# A nanobody against the anti-sigma factor antagonist of Rhodothermaceae bacterium

Target sequence: MSLNITWEFEDGIRVALLNGRVDSRNALLFKETVVGELEGDDRALILDFVSLDYISSAGLRVVLELAKLYSAPRQFLICGLSSAVQEVFEISGFTQIIKIYKTLEQARDSL

Starting nanobody (both chains are numbered sequentially): EVQLVESGGGLVQAGGSLRLSCVASGIIDGLFFAAWYRQPPGNERDWVATIVFILKPEADSVKGRFTVSRDNAKNTLYLQMNSLEPEDTATYYCWDFDEMIWGQGTLVTVSS

Folding the sequences together gives this model.
């Protein structure tokens, strides 16, 4: 059960490309890795879930923590949710508090 | 069998308070990631508030008036509702993430 994060940066937009799984064992490392990569002049953070196979409740807690940390003036966006993860986001109310896009391109275009 | 049972609903005057409970049975560690929803008469089910461990995001319509909490010893989720308005009239449901189940609901009626 491992998580690999690769990064893209362009025009003040930082993208975390999530690959693998987020569970209780790596949720703190997930949070610390994302926070440690951010620069003070970034205007947005996008989490790309396209290659993320699984996220536990501990991982979803980190997503909420990041959303609170990167509120205005910064933007926090998510894209690429699988059908299963999308359903959890909808039922938990996350879709009403986090900007979620179908694709990374759509998320970039919203900024 | 894992079940969620809501209670604490009833008739209350506008401006009043109620505390709803949701008890998870058949599992020891339920309701750490859970949500409250409400369904006003003749309407769809609306999100109210969520708890994810210590994080407690809530809908704008209830912000500052409702508080979600969990009692670990009792495996119980609470929704404290203050400054109730007639628009809060609804059947309130709890939902648990790990089991992906809903309770049967408890009716709250707020009279003017």
């Amino acid at each position: 059960m491992s998580l690999n994060i690769t990064w893209e940066f362009e025009d003040g937009i930082r993208v975390a490309l999530l690959n693998g799984r987020v569970d209780s064992r790596n949720a703190l490392l997930f949070k610390e890795t994302v926070v440690g990569e951010l620069e003070g002049d970034d205007r947005a953070l996008i989490l790309d879930f396209v290659s993320l196979d699984y996220i536990s409740s501990a991982g979803l807690r980190v997503v909420l923590e990041l959303a609170k940390l990167y509120s205005a003036p910064r933007q926090f966006l998510i894209c690429g949710l699988s059908s299963a993860v999308q359903e959890v986001f909808e039922i938990s109310g996350f879709t009403q508090i986090i900007k979620i896009y179908k694709t990374l391109e759509q998320a970039r275009d919203s900024l | 069998e894992v079940q969620l049972v809501e209670s604490g609903g009833g008739l209350v005057q506008a401006g009043g308070s109620l505390r709803l409970s949701c008890v998870a049975s058949g599992i020891i560690d339920g309701l750490f990631f859970a949500a409250w929803y409400r369904q006003p008469p003749g309407n769809e089910r609306d999100w109210v508030a969520t708890i994810v461990f210590i994080l407690k995001p809530e809908a704008d319509s209830v912000k500052g008036r409702f508080t979600v909490s969990r009692d670990n010893a009792k495996n119980t989720l609470y929704l404290q509702m203050n400054s109730l308005e007639p628009e809060d009239t609804a059947t309130y449901y709890c939902w648990d993430f790990d089991e992906m189940i809903w309770g049967q609901g408890t009716l709250v009626t707020v009279s003017s």

All structures and binding outcomes here are computed predictions, with no affinity measurements behind them.

## Trial 1: Phe33 to Leu and Leu55 to Met

Swapping Phe33 to Leu in CDR1 and Leu55 to Met in CDR2 was predicted to worsen binding. Phe33 had rested against the target's Ser57, Leu60, Ser92 and Phe94, and Leu55 against its Leu64 and Glu65. The variant could not be placed reliably, and the two swaps' effects could not be separated.

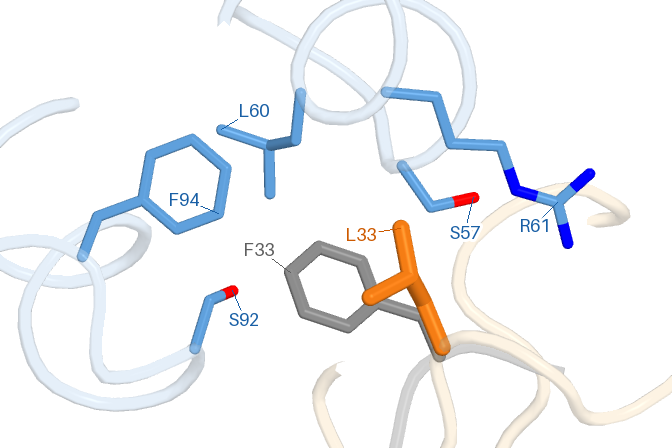
Phe33 to Leu near target Ser57, Leu60, Ser92 and Phe94, with the old side chain gray, the new one orange and target residues blue. Here and below, any dashes link polar atoms that lie close in one sampled model; the text goes by what most predictions agree on, which may be fewer bonds.

## Trial 2: Trp95 to Met

With Trp95 swapped to Met in CDR3, the nanobody was predicted to bind worse. The indole had covered target Ile91 and Ser92. No dependable complex emerged, but a slim, flexible chain may have been a poor substitute for that broad, rigid surface.

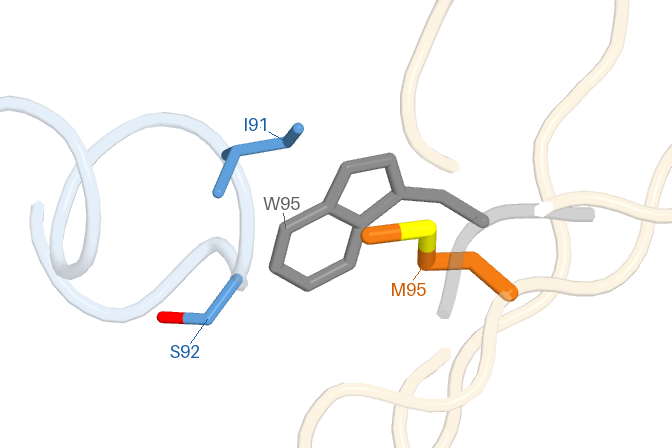
Trp95 to Met beside target Ile91 and Ser92.

## Trial 3: Val52 to Phe and Leu55 to Arg

The CDR2 swaps Val52 to Phe and Leu55 to Arg lowered predicted binding. Val52 had nestled among target Arg61, Leu64 and Phe94, while Leu55 had touched Leu64 and Glu65. The new arrangement was uncertain, so added bulk, added charge or both could have been responsible.

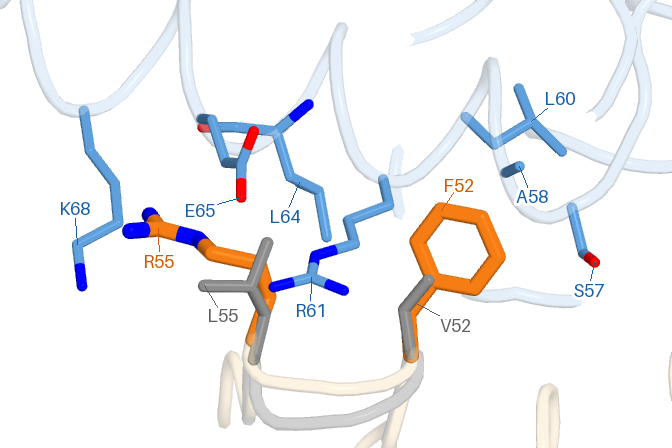
Val52 to Phe and Leu55 to Arg, overlaid on the parent's pose near target Arg61, Leu64 and Glu65.

## Trial 4: Thr50 to Leu

Thr50 to Leu, also in CDR2, was predicted to bind worse. Threonine had hydrogen-bonded to the backbone of target Ser92. Leucine is larger and lacks a hydroxyl, either of which might explain the loss, though its position remained unresolved.

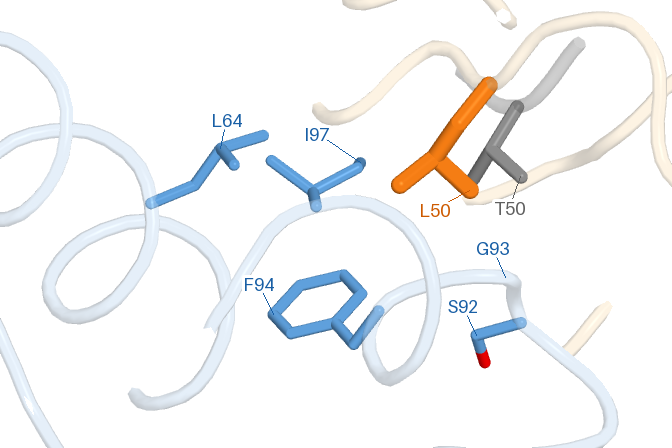
Thr50 to Leu near target Ser92, Gly93 and Phe94.

## Trial 5: Phe33 to Arg

Changing Phe33 to Arg weakened predicted binding and gave no trustworthy model of the complex. The ring's neighbours on the target had included Leu60 and Phe94, and a charged group would probably be costly to bury against such nonpolar side chains. The starting design remained the parent sequence.

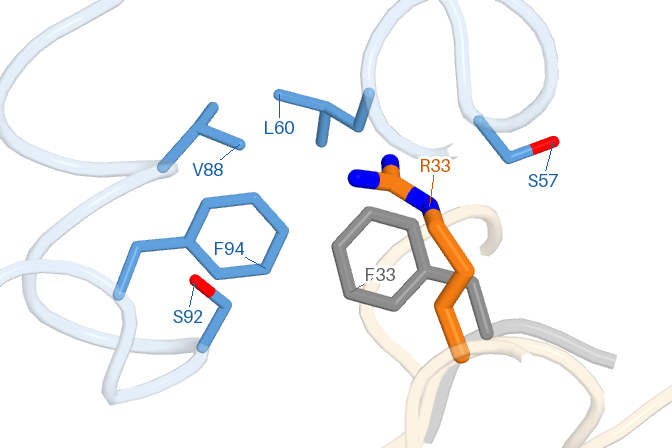
Phe33 to Arg near target Ser57, Leu60 and Phe94.

## Trial 6: Ile54 to Glu

After Ile54 was swapped to Glu in CDR2, the nanobody was predicted to bind better. Isoleucine had made no lasting contact, whereas glutamate formed a salt bridge with target Arg61. It also lay near the target's negatively charged Glu65, but the attraction apparently outweighed that repulsion. This variant became the parent sequence.

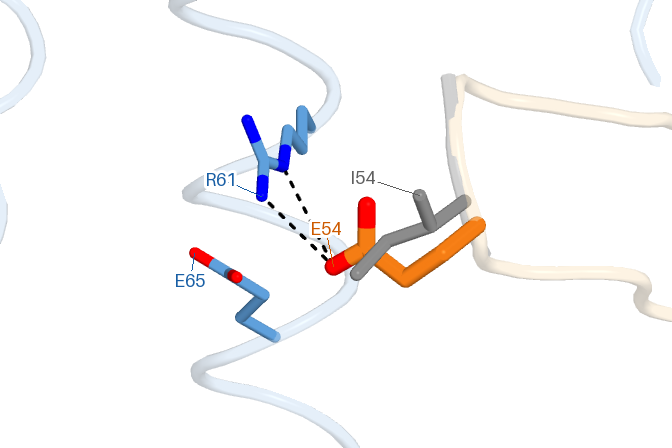
Ile54 to Glu with target Arg61 and Glu65.

## Trial 7: Leu55 to Trp

Leu55 to Trp was predicted to bind worse than the new parent sequence, in which the leucine leaned on target Leu64. The bulky double ring may have fitted poorly along this helix, but the variant's placement was too uncertain to tell.

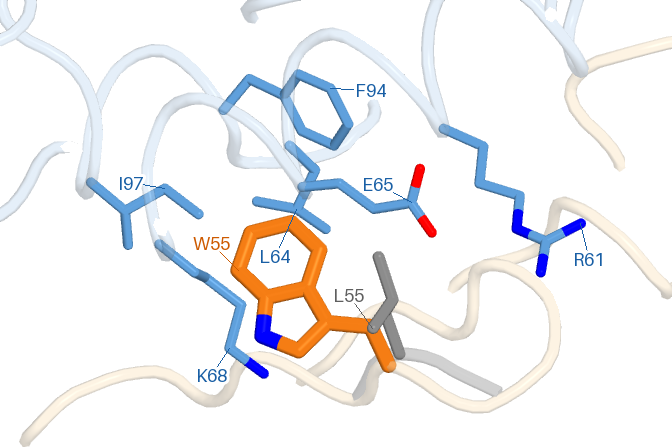
Leu55 to Trp, overlaid on the parent's pose near target Leu64, Glu65 and Lys68.

## Trial 8: Val52 to Trp

Predicted binding became far worse when Val52 was swapped to Trp. Valine had sat against target Arg61 and Phe94, and the variant found no reliable fit. Together with the earlier phenylalanine variant, this suggested a space too tight for an aromatic ring.

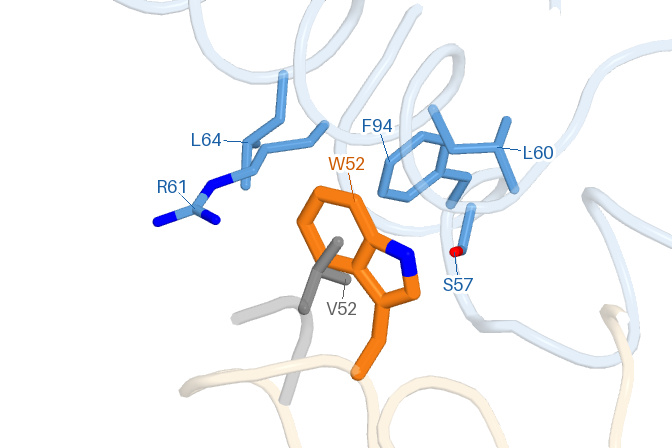
Val52 to Trp near target Arg61, Leu64 and Phe94.

## Trial 9: Leu55 to Lys and Pro57 to Lys

The CDR2 pair Leu55 to Lys and Pro57 to Lys was predicted to bind far worse. Both original residues had touched target Leu64, and Pro57 had also reached Ile97. No convincing complex resulted. Charges over this nonpolar patch, near the target's Arg61 and Lys68, were a plausible cause, though neither swap was tested alone.

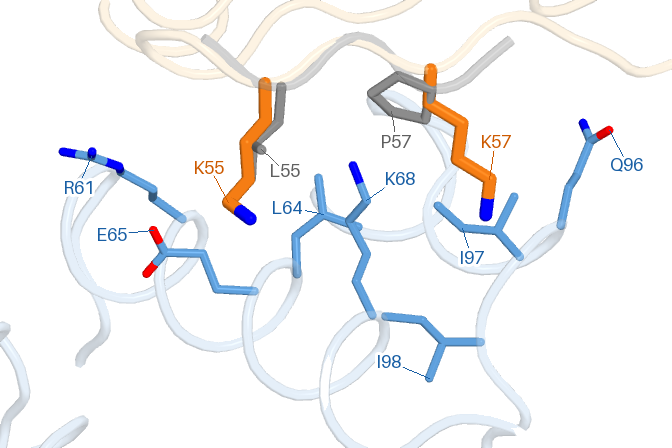
Leu55 to Lys and Pro57 to Lys, overlaid on the parent's pose near target Leu64, Lys68 and Ile97.

## Trial 10: Glu54 to Arg

Swapping Glu54 to Arg sharply reduced predicted binding. It removed the acidic partner of target Arg61 and put a like charge in its place. The resulting geometry was uncertain, but the outcome suggested that Arg61 mattered more to this position than the nearby target Glu65.

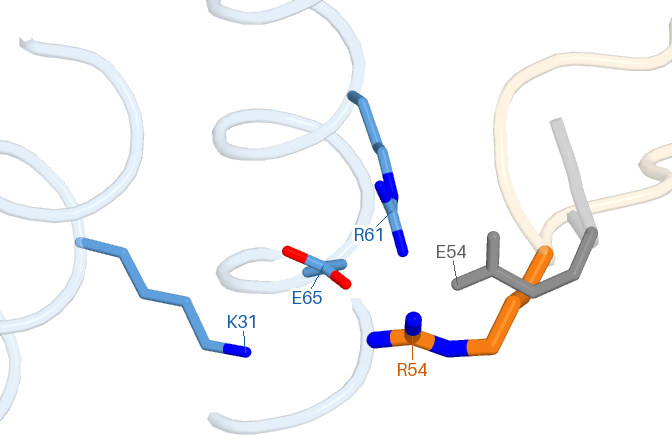
Glu54 to Arg, overlaid on the parent's pose near target Arg61 and Glu65.

## Trial 11: Phe97 to Trp

Phe97 to Trp in CDR3 was predicted to bind about as well as the parent sequence. Phenylalanine had touched target Ser57, Leu60 and Val88. Tryptophan kept the latter two, reached Ser56, Val85 and Phe89, and hydrogen-bonded to the backbone of target Ile55.

Elsewhere, nanobody Asp98 gained a hydrogen bond to the target's Ser57 backbone, while framework Tyr37 lost its bond to the Ile91 backbone. Gains and losses seemed to cancel, and Phe97 was retained.

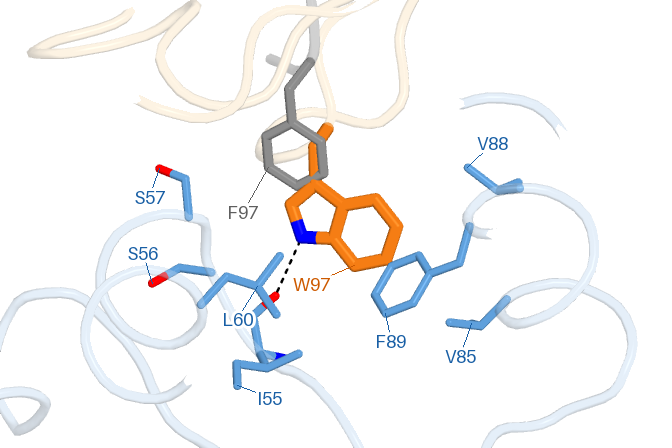
Phe97 to Trp among target Ile55, Ser56, Leu60, Val85, Val88 and Phe89.

## Trial 12: Phe33 to Leu

Made alone in the Glu54 parent sequence, Phe33 to Leu was predicted to bind worse. The ring had spanned target Ser57, Leu60, Ser92 and Phe94, and without it the complex could not be modelled dependably. In this setting, the smaller side chain may have left too much of that surface uncovered.

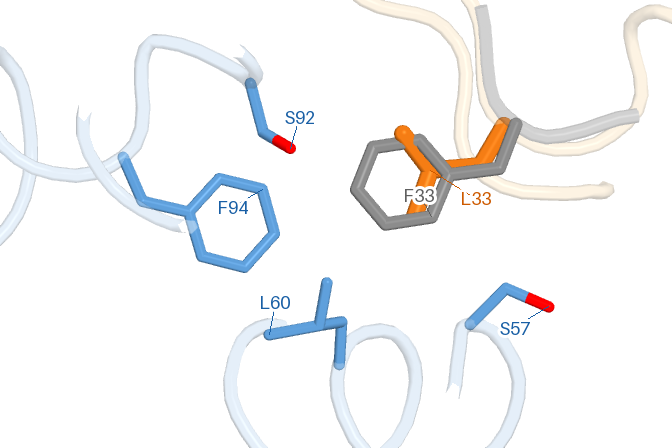
Phe33 to Leu near target Ser57, Leu60, Ser92 and Phe94.

## Trial 13: Leu55 to Tyr and Pro57 to Phe

With Leu55 swapped to Tyr and Pro57 to Phe, the nanobody was predicted to bind far better. Where leucine had touched target Leu64, tyrosine lay along Arg61, Glu65 and Lys68 and hydrogen-bonded to Glu65. Phenylalanine kept proline's contacts with target Leu64 and Ile97 and extended them to Gly93 and Phe94.

Tyrosine can rest its ring on the aliphatic stems of charged residues while its hydroxyl meets their polar tips, and phenylalanine suits a hydrophobic patch. Either or both could have driven the gain. The pair was carried into the parent sequence.

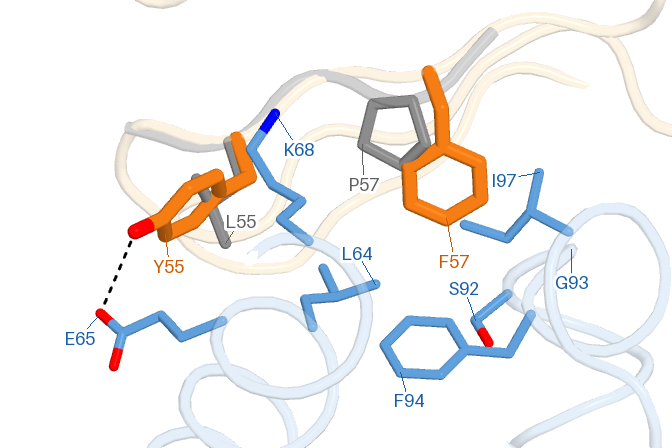
Leu55 to Tyr and Pro57 to Phe with target Leu64, Glu65, Lys68, Gly93, Phe94 and Ile97.

## Trial 14: Phe57 to Val and Trp95 to Met

Combining Phe57 to Val with Trp95 to Met gave a variant predicted to bind far worse. Valine held on to target Ile97 but lost Leu64, Gly93 and Phe94. Methionine made no consistent contact where tryptophan had covered target Ile91 and Ser92.

The nanobody's hydrogen bonds from Tyr37 to the target's Glu90 backbone and from Tyr55 to Glu65 also disappeared. Met95 had already been unfavorable alone, so the valine's share of the loss was unclear.

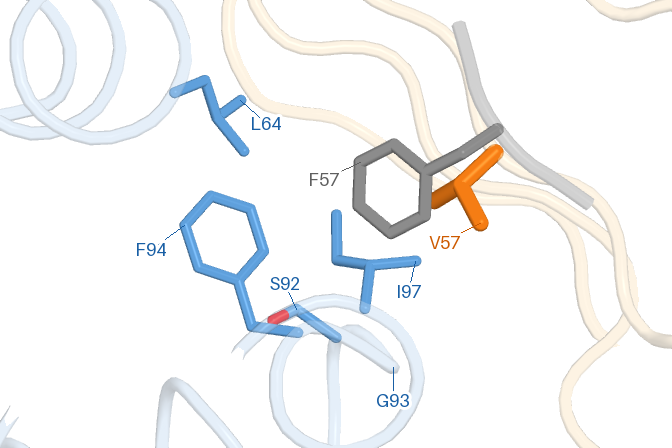
Phe57 to Val near target Leu64, Gly93, Phe94 and Ile97.

## Trial 15: Phe33 to Leu

In the parent sequence carrying Tyr55 and Phe57, Phe33 to Leu was predicted to bind better. Leucine stayed against target Ser57 and Leu60 but gave up Ser92 and Phe94. Meanwhile, nanobody Phe53 reached target Ala58, and Phe97 reached Ser56.

The same swap had been unfavorable in trial 12, before the changes at 55 and 57. With Phe57 now covering target Phe94, the ring at 33 may have become dispensable, and a smaller residue may have let the neighbouring loops settle. Leu33 joined the parent sequence.

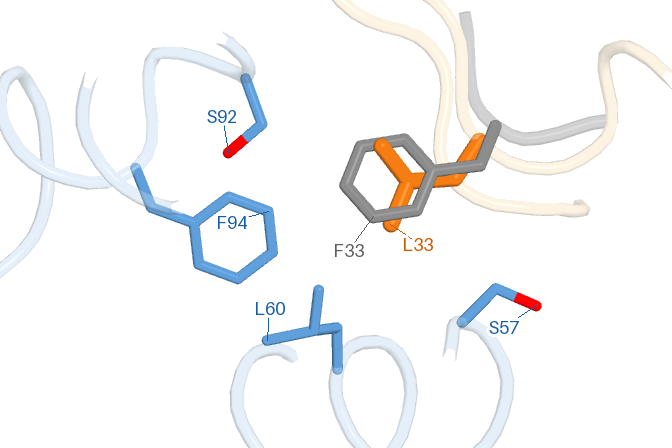
Phe33 to Leu with target Ser57, Leu60, Ser92 and Phe94.

## Trial 16: Val52 to Leu

Val52 to Leu was predicted to bind worse. Leucine preserved valine's contacts with target Arg61, Leu64 and Phe94 and added Ser57 and Leu60. However, nanobody Leu33 lost those same two residues and touched Ser92 instead, while Phe57 lost target Gly93. The longer side chain appeared to displace its neighbours, consistent with the other enlargements tried here.

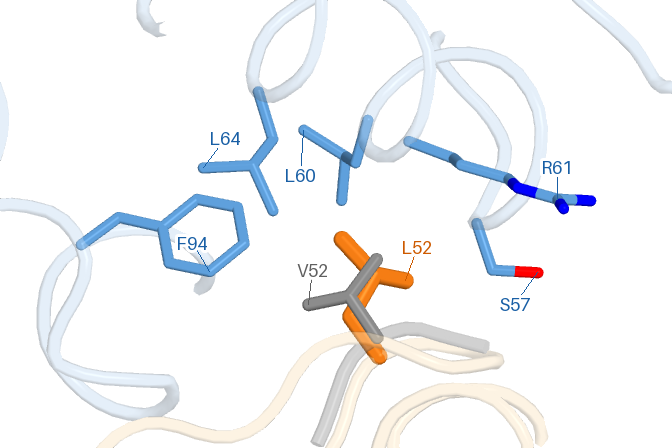
Val52 to Leu among target Ser57, Leu60, Arg61, Leu64 and Phe94.

## Trial 17: Thr50 to His

Thr50 to His led to a large drop in predicted binding. Threonine had touched target Ser92 and hydrogen-bonded to its backbone. Histidine bonded to the Ile91 backbone instead and pressed against Ile91, Ser92 and Gly93, and the nanobody shifted on the target.

Nanobody Tyr37 lost its hydrogen bonds to the backbone of target Glu90 and Ile91. New interactions, including a salt bridge from Glu54 to target Lys68, evidently did not compensate. Like leucine before it, histidine was probably too large for this site.

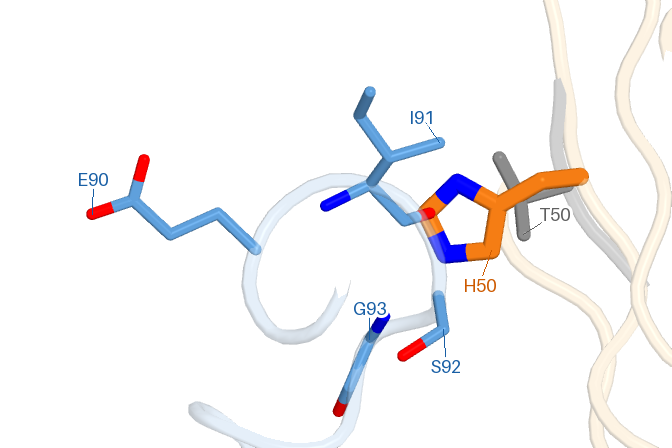
Thr50 to His near target Glu90, Ile91, Ser92 and Gly93, with the parent overlaid on the new pose.

## The final design

The best design overall came from trial 15 and carried Phe33 to Leu, Ile54 to Glu, Leu55 to Tyr and Pro57 to Phe. It was predicted to bind far better than the starting nanobody, and its interface was modelled with confidence.

Final sequence: EVQLVESGGGLVQAGGSLRLSCVASGIIDGLFLAAWYRQPPGNERDWVATIVFEYKFEADSVKGRFTVSRDNAKNTLYLQMNSLEPEDTATYYCWDFDEMIWGQGTLVTVSS

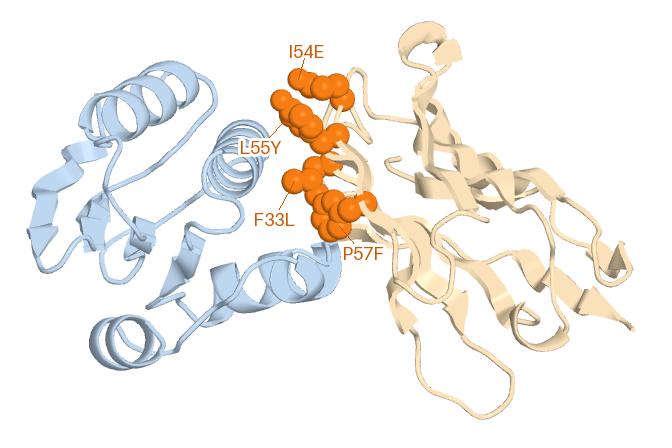
The final complex, with the target pale blue, the nanobody pale orange and side chains that differ from the start as orange spheres.

## What this target wants from a binder

Along the target helix bearing Arg61, Glu65 and Lys68, the predictions favored an acidic residue at nanobody position 54 to pair with Arg61. They also favored, as a pair, Tyr55 against the charged side chains and Phe57 over the patch formed by target Gly93, Phe94 and Ile97.

Around target Glu90 to Ser92, the preferred models kept backbone hydrogen bonds from nanobody Tyr37 and the small, polar Thr50, with the broad ring of Trp95 against Ile91. Position 52 did best as a compact valine. Position 97 accepted either phenylalanine or tryptophan against target Leu60 and Val88. Position 33 suited a nonpolar residue, with leucine preferred only once Tyr55 and Phe57 were present.

The predictions argued against enlarging positions 50 or 52, putting methionine at 95 or tryptophan at 55, and placing arginine at 33 or 54. Variants with positive charges at 55, or at both 55 and 57, also fared poorly. Added contacts were not enough when they displaced those of neighbouring residues.